The target was a protein from Streptomyces termitum, assigned to the polyketide cyclase / dehydrase and lipid transport family. Its site combined a helical surface of leucines and small residues, edged with positive charges, with a neighbouring loop and its flanking strands.

Target sequence: MTTTVVVERRIAASPGRVWESLTDLRRLPRLLTGVRRVEVLTEGGFAVGTRWRETRRLLGREATEEMTVTVCVPPERYATVAGTRGFRYDSEVTLRAEGPGACVLRASFTARPAPGRKPGPAARLLARAGARAVAKSLAKDLEDLAMAVESPF

The starting design, a helical minibinder of 85 residues: DDDDDEDDFVEILKEEFREFYQELSSKTKNSKKQDRMEKILNDFERDVDHAARNHGGASLMEELPEIAEEYVEKMKAVLEEDDEE

Co-folded model of the target and the binder:
């Protein structure tokens, strides 16, 4: 069973400014209230192959995922992959300009279980509830980002 | 707070199970089956709320899948019974 969540938000800031904030990985814990820690594992700037560990609070616990950038088209698009045993998680962020001072940020998250498994009704219910929880977390991230980049100094 | 995330998940899970109940209840015209399914729904919601009050964090997230599996199977079993009674 594959579960996809999509959240969008219009941000009153240029794609470049939003991109700079999103990809400054070491600042994410200060920027996003849902992010507890970031440990950057690679050298250099944000690009394909960049890896970091990201620790979040979700559903009453801290969880750490190792993220890898698989697509990077500044300032418009990046994609990441993360994986734990038995699952693969794909994320994508796009920024579409709406004039010189605004953009629409679209964030998507897709969870894929191991091939060959057929989920029962209970697994589907839990996946749907989990997906809605993830959507809420993503919406909060986008709200935090918007407040940070829309604020004057 | 961290507890708000768990409360949200618990409420969302109850909403999803209610939708499952509504789907299965609509597949039968047998009013006794529908009444039993409604009781199962109420019992589910009570057990989930109880687990949330008595557990937190990892323990709660281990227990909720078991509760969901139990009640899904109970509800399916009611729908699949012969209508002779």
């Amino acid at each position: 069973m594959t579960t996809t969540v999509v959240v969008e938000r219009r941000i009153a800031a240029s794609p470049g400014r939003v991109w700079e904030s999103l990809t400054d990985l070491r600042r994410l814990p200060r920027l996003l209230t849902g992010v507890r820690r970031v440990e950057v594992l690679t050298e250099g700037g944000f690009a394909v192959g960049t890896r970091w560990r990201e620790t979040r609070r979700l559903l009453g616990r801290e969880a750490t995922e190792e993220m890898t950038v698989t697509v990077c088209v500044p300032p418009e698009r990046y994609a990441t992959v993360a994986g734990t045993r038995g699952f693969r998680y794909d994320s994508e962020v796009t920024l579409r300009a709406e004039g010189p001072g605004a953009c629409v940020l679209r964030a998507s998250f897709t969870a894929r279980p191991a091939p060959g498994r057929k989920p029962g009704p209970a697994a589907r219910l839990l996946a749907r509830a989990g997906a809605r929880a993830v959507a809420k977390s993503l919406a909060k991230d986008l709200e935090d980002l918007a407040m940070a980049v829309e604020s004057p100094f | 707070d961290d507890d708000d995330d768990e409360d949200d998940f618990v409420e969302i899970l109850k909403e999803e199970f209610r939708e499952f109940y509504q789907e299965l209840s609509s597949k039968t015209k047998n009013s006794k089956k529908q009444d039993r399914m409604e009781k199962i729904l109420n019992d589910f919601e009570r057990d989930v709320d109880h687990a949330a009050r008595n557990h937190g964090g990892a323990s709660l997230m281990e227990e909720l899948p078991e509760i969901a599996e139990e009640y899904v199977e109970k509800m399916k079993a009611v729908l699949e019974e012969d209508d002779e009674e």

All structures and binding outcomes were computed, and none had experimental support.

At the outset, Phe9, Ile12, Leu13 and Phe20 of the binder's first helix covered a nonpolar patch formed by target Leu59, Pro121, Leu125, Leu126, Ala129 and Gly130. Acidic side chains on the same helix paired with target Arg57, Arg132 and Lys136, while the third helix lay against target Leu59, Arg61, Pro121, Ala122 and Leu126. Each trial mutated the best design so far, called the baseline, and only improvements were carried forward.

In the first trial, the binder received aspartate in place of Glu15, with no net effect on predicted binding. The glutamate, on the first helix, had formed a salt bridge with target Arg132, whereas the shorter aspartate found no lasting partner. That bridge seemed to contribute little.

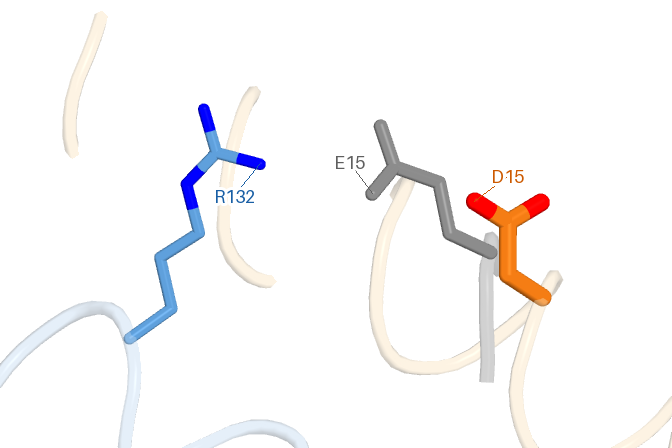
Aspartate in place of binder Glu15 near target Arg132, with the old side chain gray, the new one orange and the target blue. Here and below, any dashes link polar atoms that lie close in one sampled model; only those that persist from model to model count as bonds in the text.

Predicted binding with isoleucine in place of Lys74 resembled that of the baseline. Neither side chain at this third-helix position engaged the target, so exchanging a charge for a hydrocarbon offered the interface nothing evident.

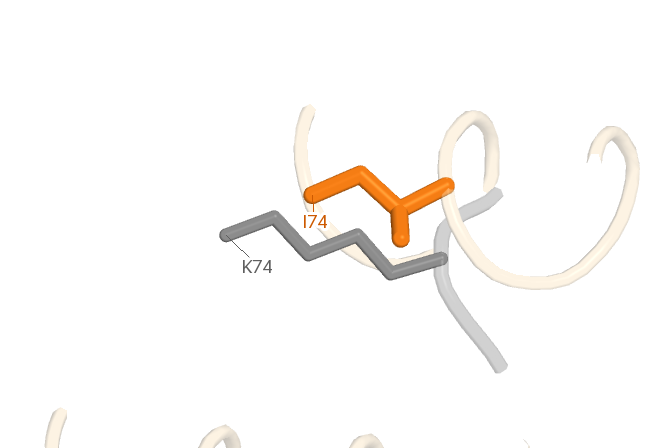
Isoleucine in place of binder Lys74, with no target residue near enough to draw.

The variant with glutamine in place of Phe9 was modelled as about as effective a binder as the baseline. The ring had rested on target Leu59, Ala129 and Gly130. With glutamine, the binder shifted and the new side chain met target Ala133, while binder Leu13 and Val72 parted from target Leu126 and Pro121, respectively. The contacts did not explain why so much nonpolar packing could be given up without cost.

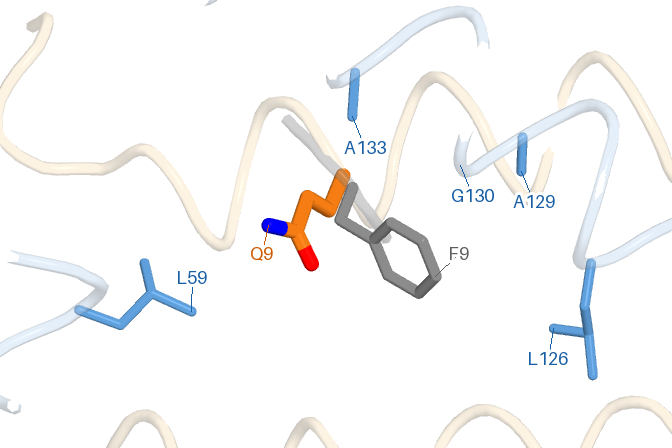
Glutamine in place of binder Phe9, with target Leu59, Leu126, Ala129, Gly130 and Ala133.

No appreciable effect on affinity was expected from glutamate in place of Asp8. The aspartate had lain against target Lys136 in a salt bridge, and the longer glutamate paired with target Arg132 instead. One ion pair apparently stood in for another, although binder Glu6 also lost its packing against target Leu59.

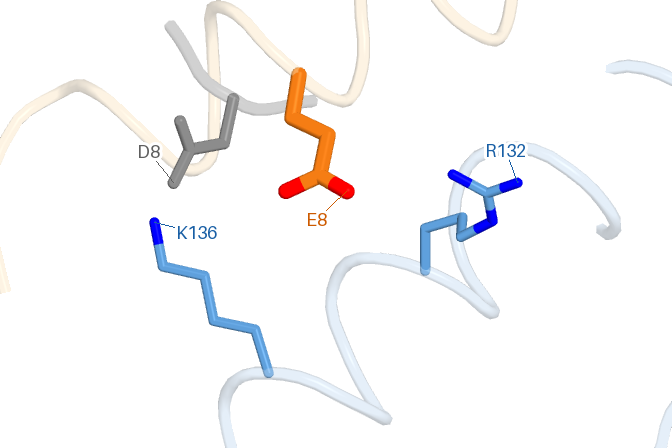
Glutamate in place of binder Asp8, with target Arg132 and Lys136.

Carrying aspartate in place of binder Ile12, the modelled complex appeared more stable than the baseline. Isoleucine had touched target Ala129 and Arg132 but could not answer the arginine's charge. Aspartate kept both contacts and added a salt bridge to the arginine, which probably outweighed the lost packing of binder Asp8 against target Lys136. This first-helix position lay where the nonpolar patch met its charged border, a plausible home for a short acid. The variant became the baseline.

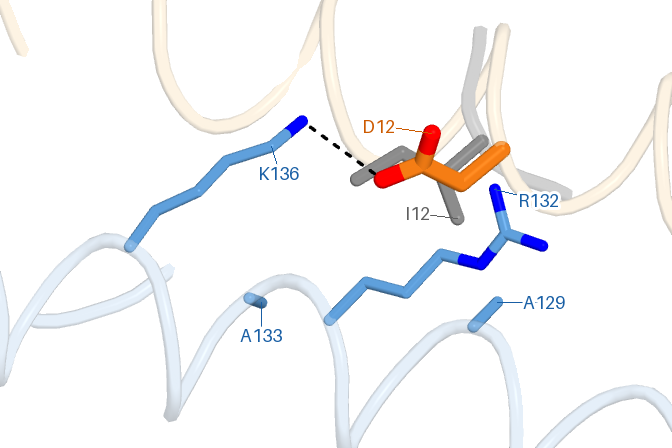
Aspartate in place of binder Ile12, with target Ala129, Arg132, Ala133 and Lys136.

The next trial put phenylalanine in place of Glu15, and predicted binding was essentially unchanged. The salt bridge to target Arg132 disappeared, and the ring found nothing to settle against. As in the first trial, an ion pair from this position looked dispensable.

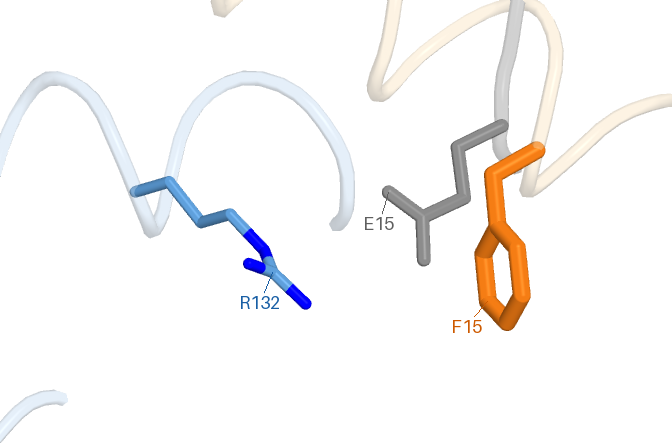
Phenylalanine in place of binder Glu15, with target Arg132.

With serine in place of Lys76, computed binding stayed close to that of the baseline. The lysine, on the third helix, had only grazed target Pro121, so little was at stake when the shorter serine fell out of reach.

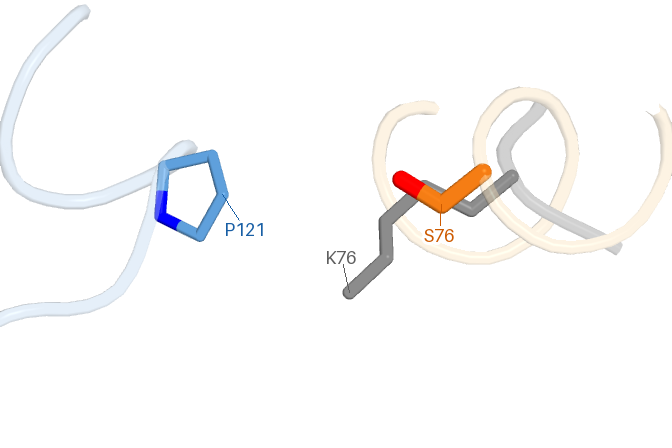
Serine in place of binder Lys76, with target Pro121.

Alanine in place of Glu16 was predicted to make a stronger binder. The glutamate, on the first helix, had lain against target Leu125 and Arg128 and formed salt bridges with target Arg128 and Arg132. Alanine kept the packing and gave up the bridges. Target Arg132 then packed and paired with binder Asp8, while ceasing to pack against binder Asp12. A carboxylate pays to shed its water beside a leucine, so a methyl group may have suited this spot better, and alanine also favors a helix. The mutation joined Asp12 in the baseline.

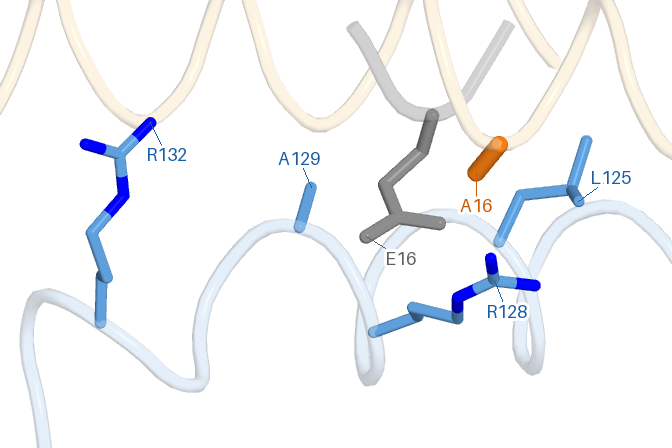
Alanine in place of binder Glu16, with target Leu125, Arg128, Ala129 and Arg132.

One trial combined leucine in place of Glu6, glutamine in place of Asp8, tryptophan in place of Phe20 and lysine in place of Glu69. The expected effect on affinity was beneficial. Leucine settled against target Leu59, which the glutamate had hardly reached, and tryptophan offered a broader ring to target Pro121 and Leu125. Glutamine stayed against target Arg132 without the salt bridge, and lysine loosened the third helix's contact with target Ala122. Better nonpolar coverage at both ends of the patch was a plausible cause, but no mutation was tested alone. All four entered the baseline.

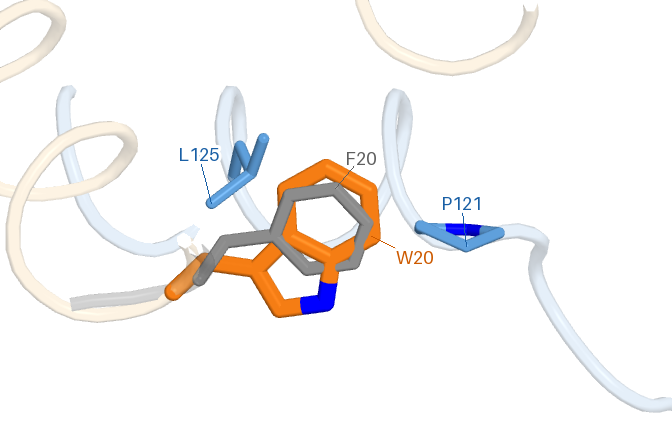
Tryptophan in place of binder Phe20, with target Pro121 and Leu125.

With the binder carrying serine in place of Asp1, arginine in place of Glu38 and threonine in place of both Pro65 and Ala68, the modelled complex appeared about as stable as the baseline. On the third helix, Thr65 preserved the contact with target Leu126, and Thr68 reached target Ala122, Leu125 and Leu126, where alanine had only skimmed the first. Binder Leu13 and Ala16, however, lost their packing against target Leu125, so gains and losses may have cancelled. Binder position 1 remained marginal, and position 38 stayed clear of the target.

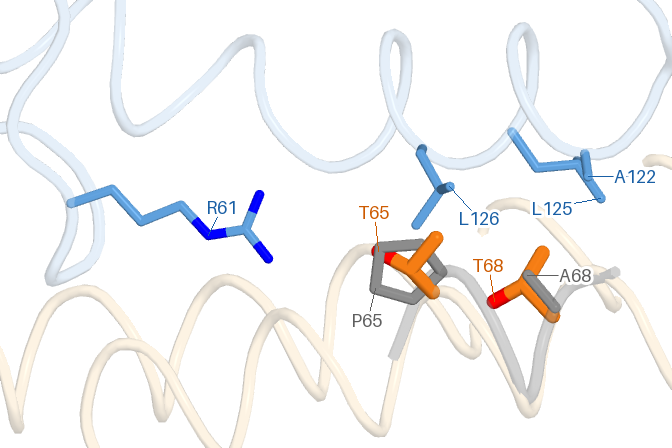
Threonine in place of binder Ala68 and Pro65, with target Arg61, Ala122, Leu125 and Leu126.

The binder then received glycine in place of Leu6, leucine in place of Asp12, tyrosine in place of Ala58 and methionine in place of Pro65. Predicted binding was impaired. The binder shifted, and its third helix gained contacts: Tyr58 lay against target Leu58 and Ala63 and hydrogen-bonded to target Glu65, while binder Met65 reached target Ala122 and Ala123 as well as Leu126. Binder Gly57 also formed backbone hydrogen bonds with target Leu58 and Leu59.

On the first helix, however, glycine only brushed the target loop, Leu12 touched target Arg132 without pairing with it, and binder Asp2 and Asp5 lost their salt bridges to target Arg57 and Lys136. The new contacts apparently did not repay these losses, though no single mutation could be blamed.

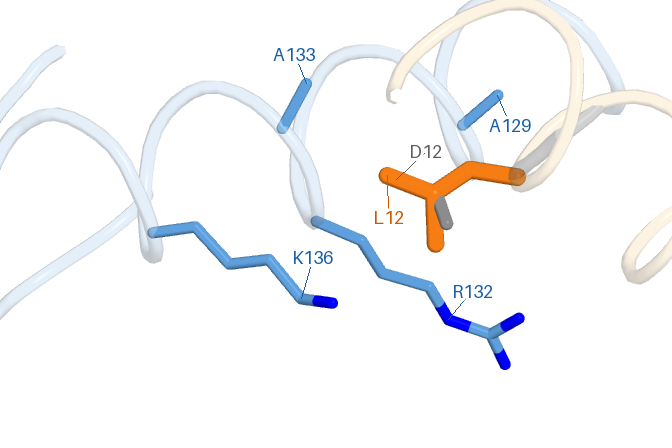
Leucine in place of binder Asp12, with the old binder laid onto the new pose beside target Ala129, Arg132, Ala133 and Lys136.

Computed binding with alanine in place of Arg53 resembled that of the baseline. This second-helix position made no sustained contact with the target before or after the mutation.

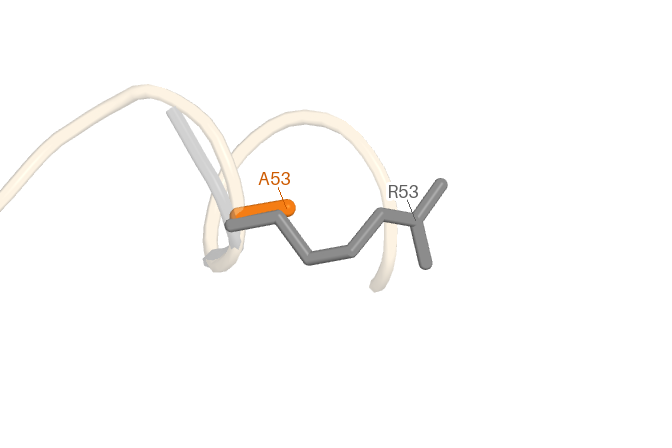
Alanine in place of binder Arg53, with no target residue near enough to draw.

A variant with glutamine in place of Asp1, tyrosine in place of Phe9, proline in place of Ala16 and phenylalanine in place of Lys69 was predicted to be a far weaker binder. Tyrosine kept most of the old ring's partners but lost target Leu126, and binder Leu6 and Trp20 came away from target Leu59 and Leu125, respectively. Binder Gln1 stayed peripheral, while Phe69 gained packing against target Arg117, Ala122 and Leu126. Proline retained alanine's contacts, but it lacks a backbone amide hydrogen and may have distorted the first helix. Tyrosine's hydroxyl may also have been costly on a nonpolar surface. The trial did not separate these possibilities.

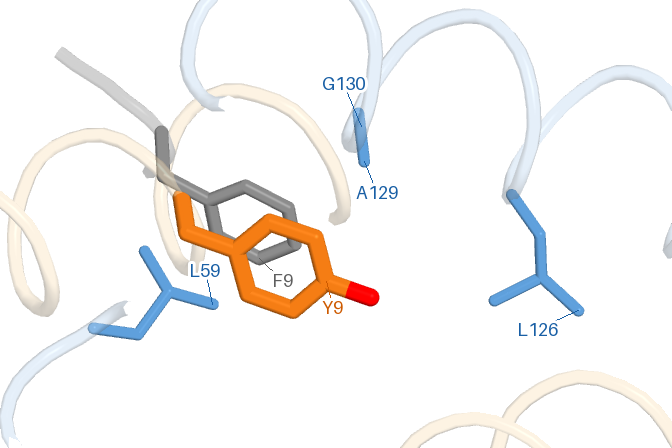
Tyrosine in place of binder Phe9, with target Leu59, Leu126, Ala129 and Gly130.

Glycine in place of Leu13 was strongly detrimental to predicted affinity. The leucine had sat in the middle of the patch, against target Leu125, Leu126 and Ala129, and glycine kept only a faint touch on the first of these. The binder shifted, bringing its Phe9 onto target Leu125 and its Asp12 against target Arg128 and Arg132, but its Asp2, Asp5 and Leu6 all lost contacts. The mutation probably removed a central hydrophobic anchor, and flexible glycine may also have loosened the helix.

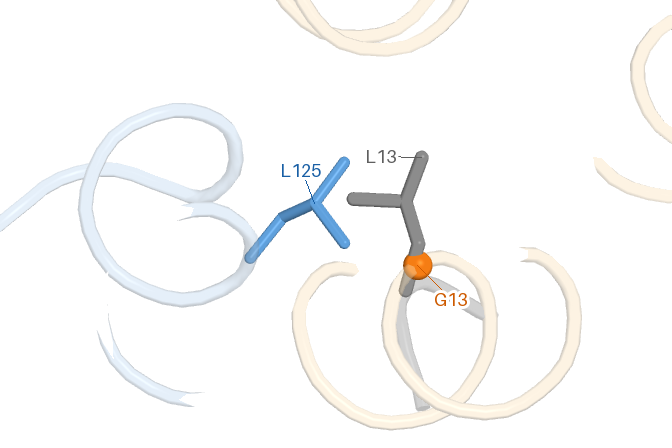
Glycine in place of binder Leu13, with the old binder laid onto the new pose beside target Leu125.

With alanine in place of binder Val72, the computed complex appeared about as stable as the baseline. Valine had rested on target Pro121 and Ala122, which alanine scarcely reached, but binder Lys76 now packed against that proline, perhaps in compensation. This edge of the interface tolerated a smaller side chain.

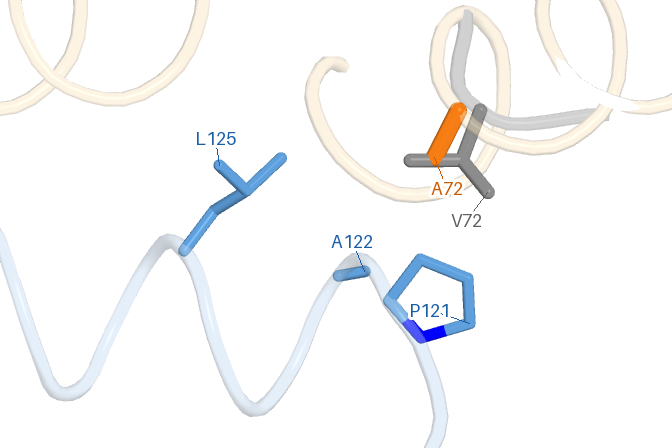
Alanine in place of binder Val72, with target Pro121, Ala122 and Leu125.

Another trial introduced glutamate in place of Asp1, asparagine in place of Asp5, leucine in place of Phe9 and alanine in place of Val72. A large impairment of predicted binding followed. Asparagine replaced the salt bridge to target Lys136 with a hydrogen bond, and glutamate lost a glancing contact with the same lysine. Leucine held target Leu59 and Ala129 but did not span to Leu126 and Gly130 as the ring had, although binder Ala68 picked up target Leu126. Since the Val72 mutation had been harmless alone, suspicion fell on binder positions 5 and 9. Neither was isolated here, and the starting design had tolerated glutamine at position 9.

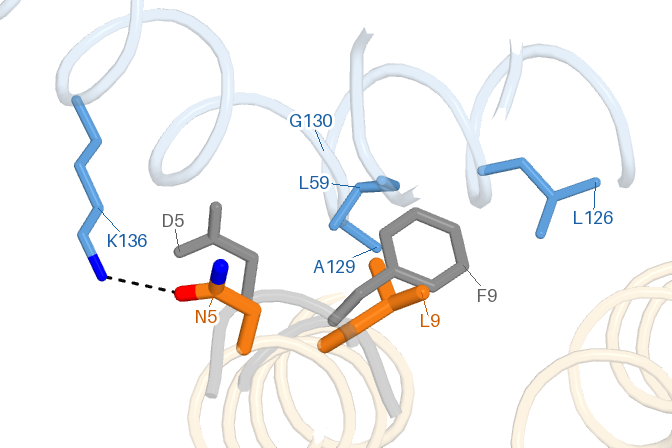
Leucine in place of binder Phe9 and asparagine in place of binder Asp5, with target Leu59, Leu126, Ala129, Gly130 and Lys136.

With tyrosine in place of both Asp12 and Glu19, tryptophan in place of Met61 and valine in place of Pro65, predicted binding trailed far behind that of the baseline. The third-helix replacements kept their partners, target Leu59 and Arg61 for tryptophan and target Leu126 for valine. The tyrosines removed salt bridges to target Arg132 and Arg128, and binder Asp5 and Gln8 lost packing along the same border. Poorer charge pairing was a plausible cause, despite a new bridge from binder Glu15 to target Arg132, but the added bulk could also have contributed.

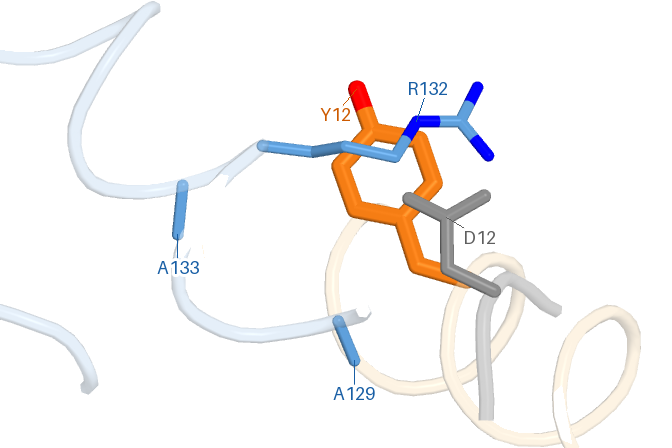
Tyrosine in place of binder Asp12, with target Ala129, Arg132 and Ala133.

The best design overall was the baseline established in the ninth trial. It carried Leu6, Gln8, Asp12, Ala16, Trp20 and Lys69, had a confidently modelled interface, and was predicted to bind far better than the starting design.

Final sequence: DDDDDLDQFVEDLKEAFREWYQELSSKTKNSKKQDRMEKILNDFERDVDHAARNHGGASLMEELPEIAKEYVEKMKAVLEEDDEE

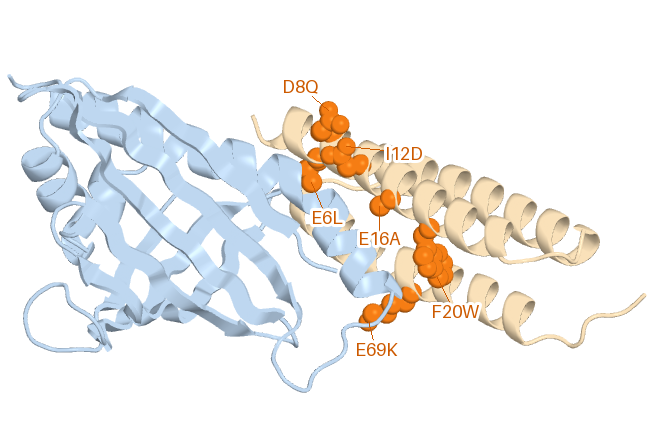
The final complex, with the target pale blue, the binder pale orange and the side chains that differ from the start as orange spheres.

The predictions favored a binder helix with a nonpolar face for the target's patch. Binder Leu13, against target Leu125, Leu126 and Ala129, was the best-supported anchor. Phenylalanine at position 9 spanned the target's loop and helix, though the evidence that it was required was mixed, and alanine served better than glutamate at position 16. Binder Leu6 and Trp20, favored as part of a group, covered the ends of the patch, while Met61, Pro65 and Val72 added packing from the third helix.

Along the positive border, the placement of an acid mattered more than its mere presence. The predictions favored aspartate at binder position 12, facing target Arg132, and were indifferent to the acid at position 15. The best design also kept its Asp2, Asp5 and Glu19 opposite target Arg57, Lys136 and Arg128, respectively. The clearest thing to avoid was glycine at binder position 13. On the less direct evidence of combined mutations, the predictions also discouraged proline within the first helix, leucine or tyrosine at position 9, and uncharged replacements for the acids at positions 5, 12 and 19.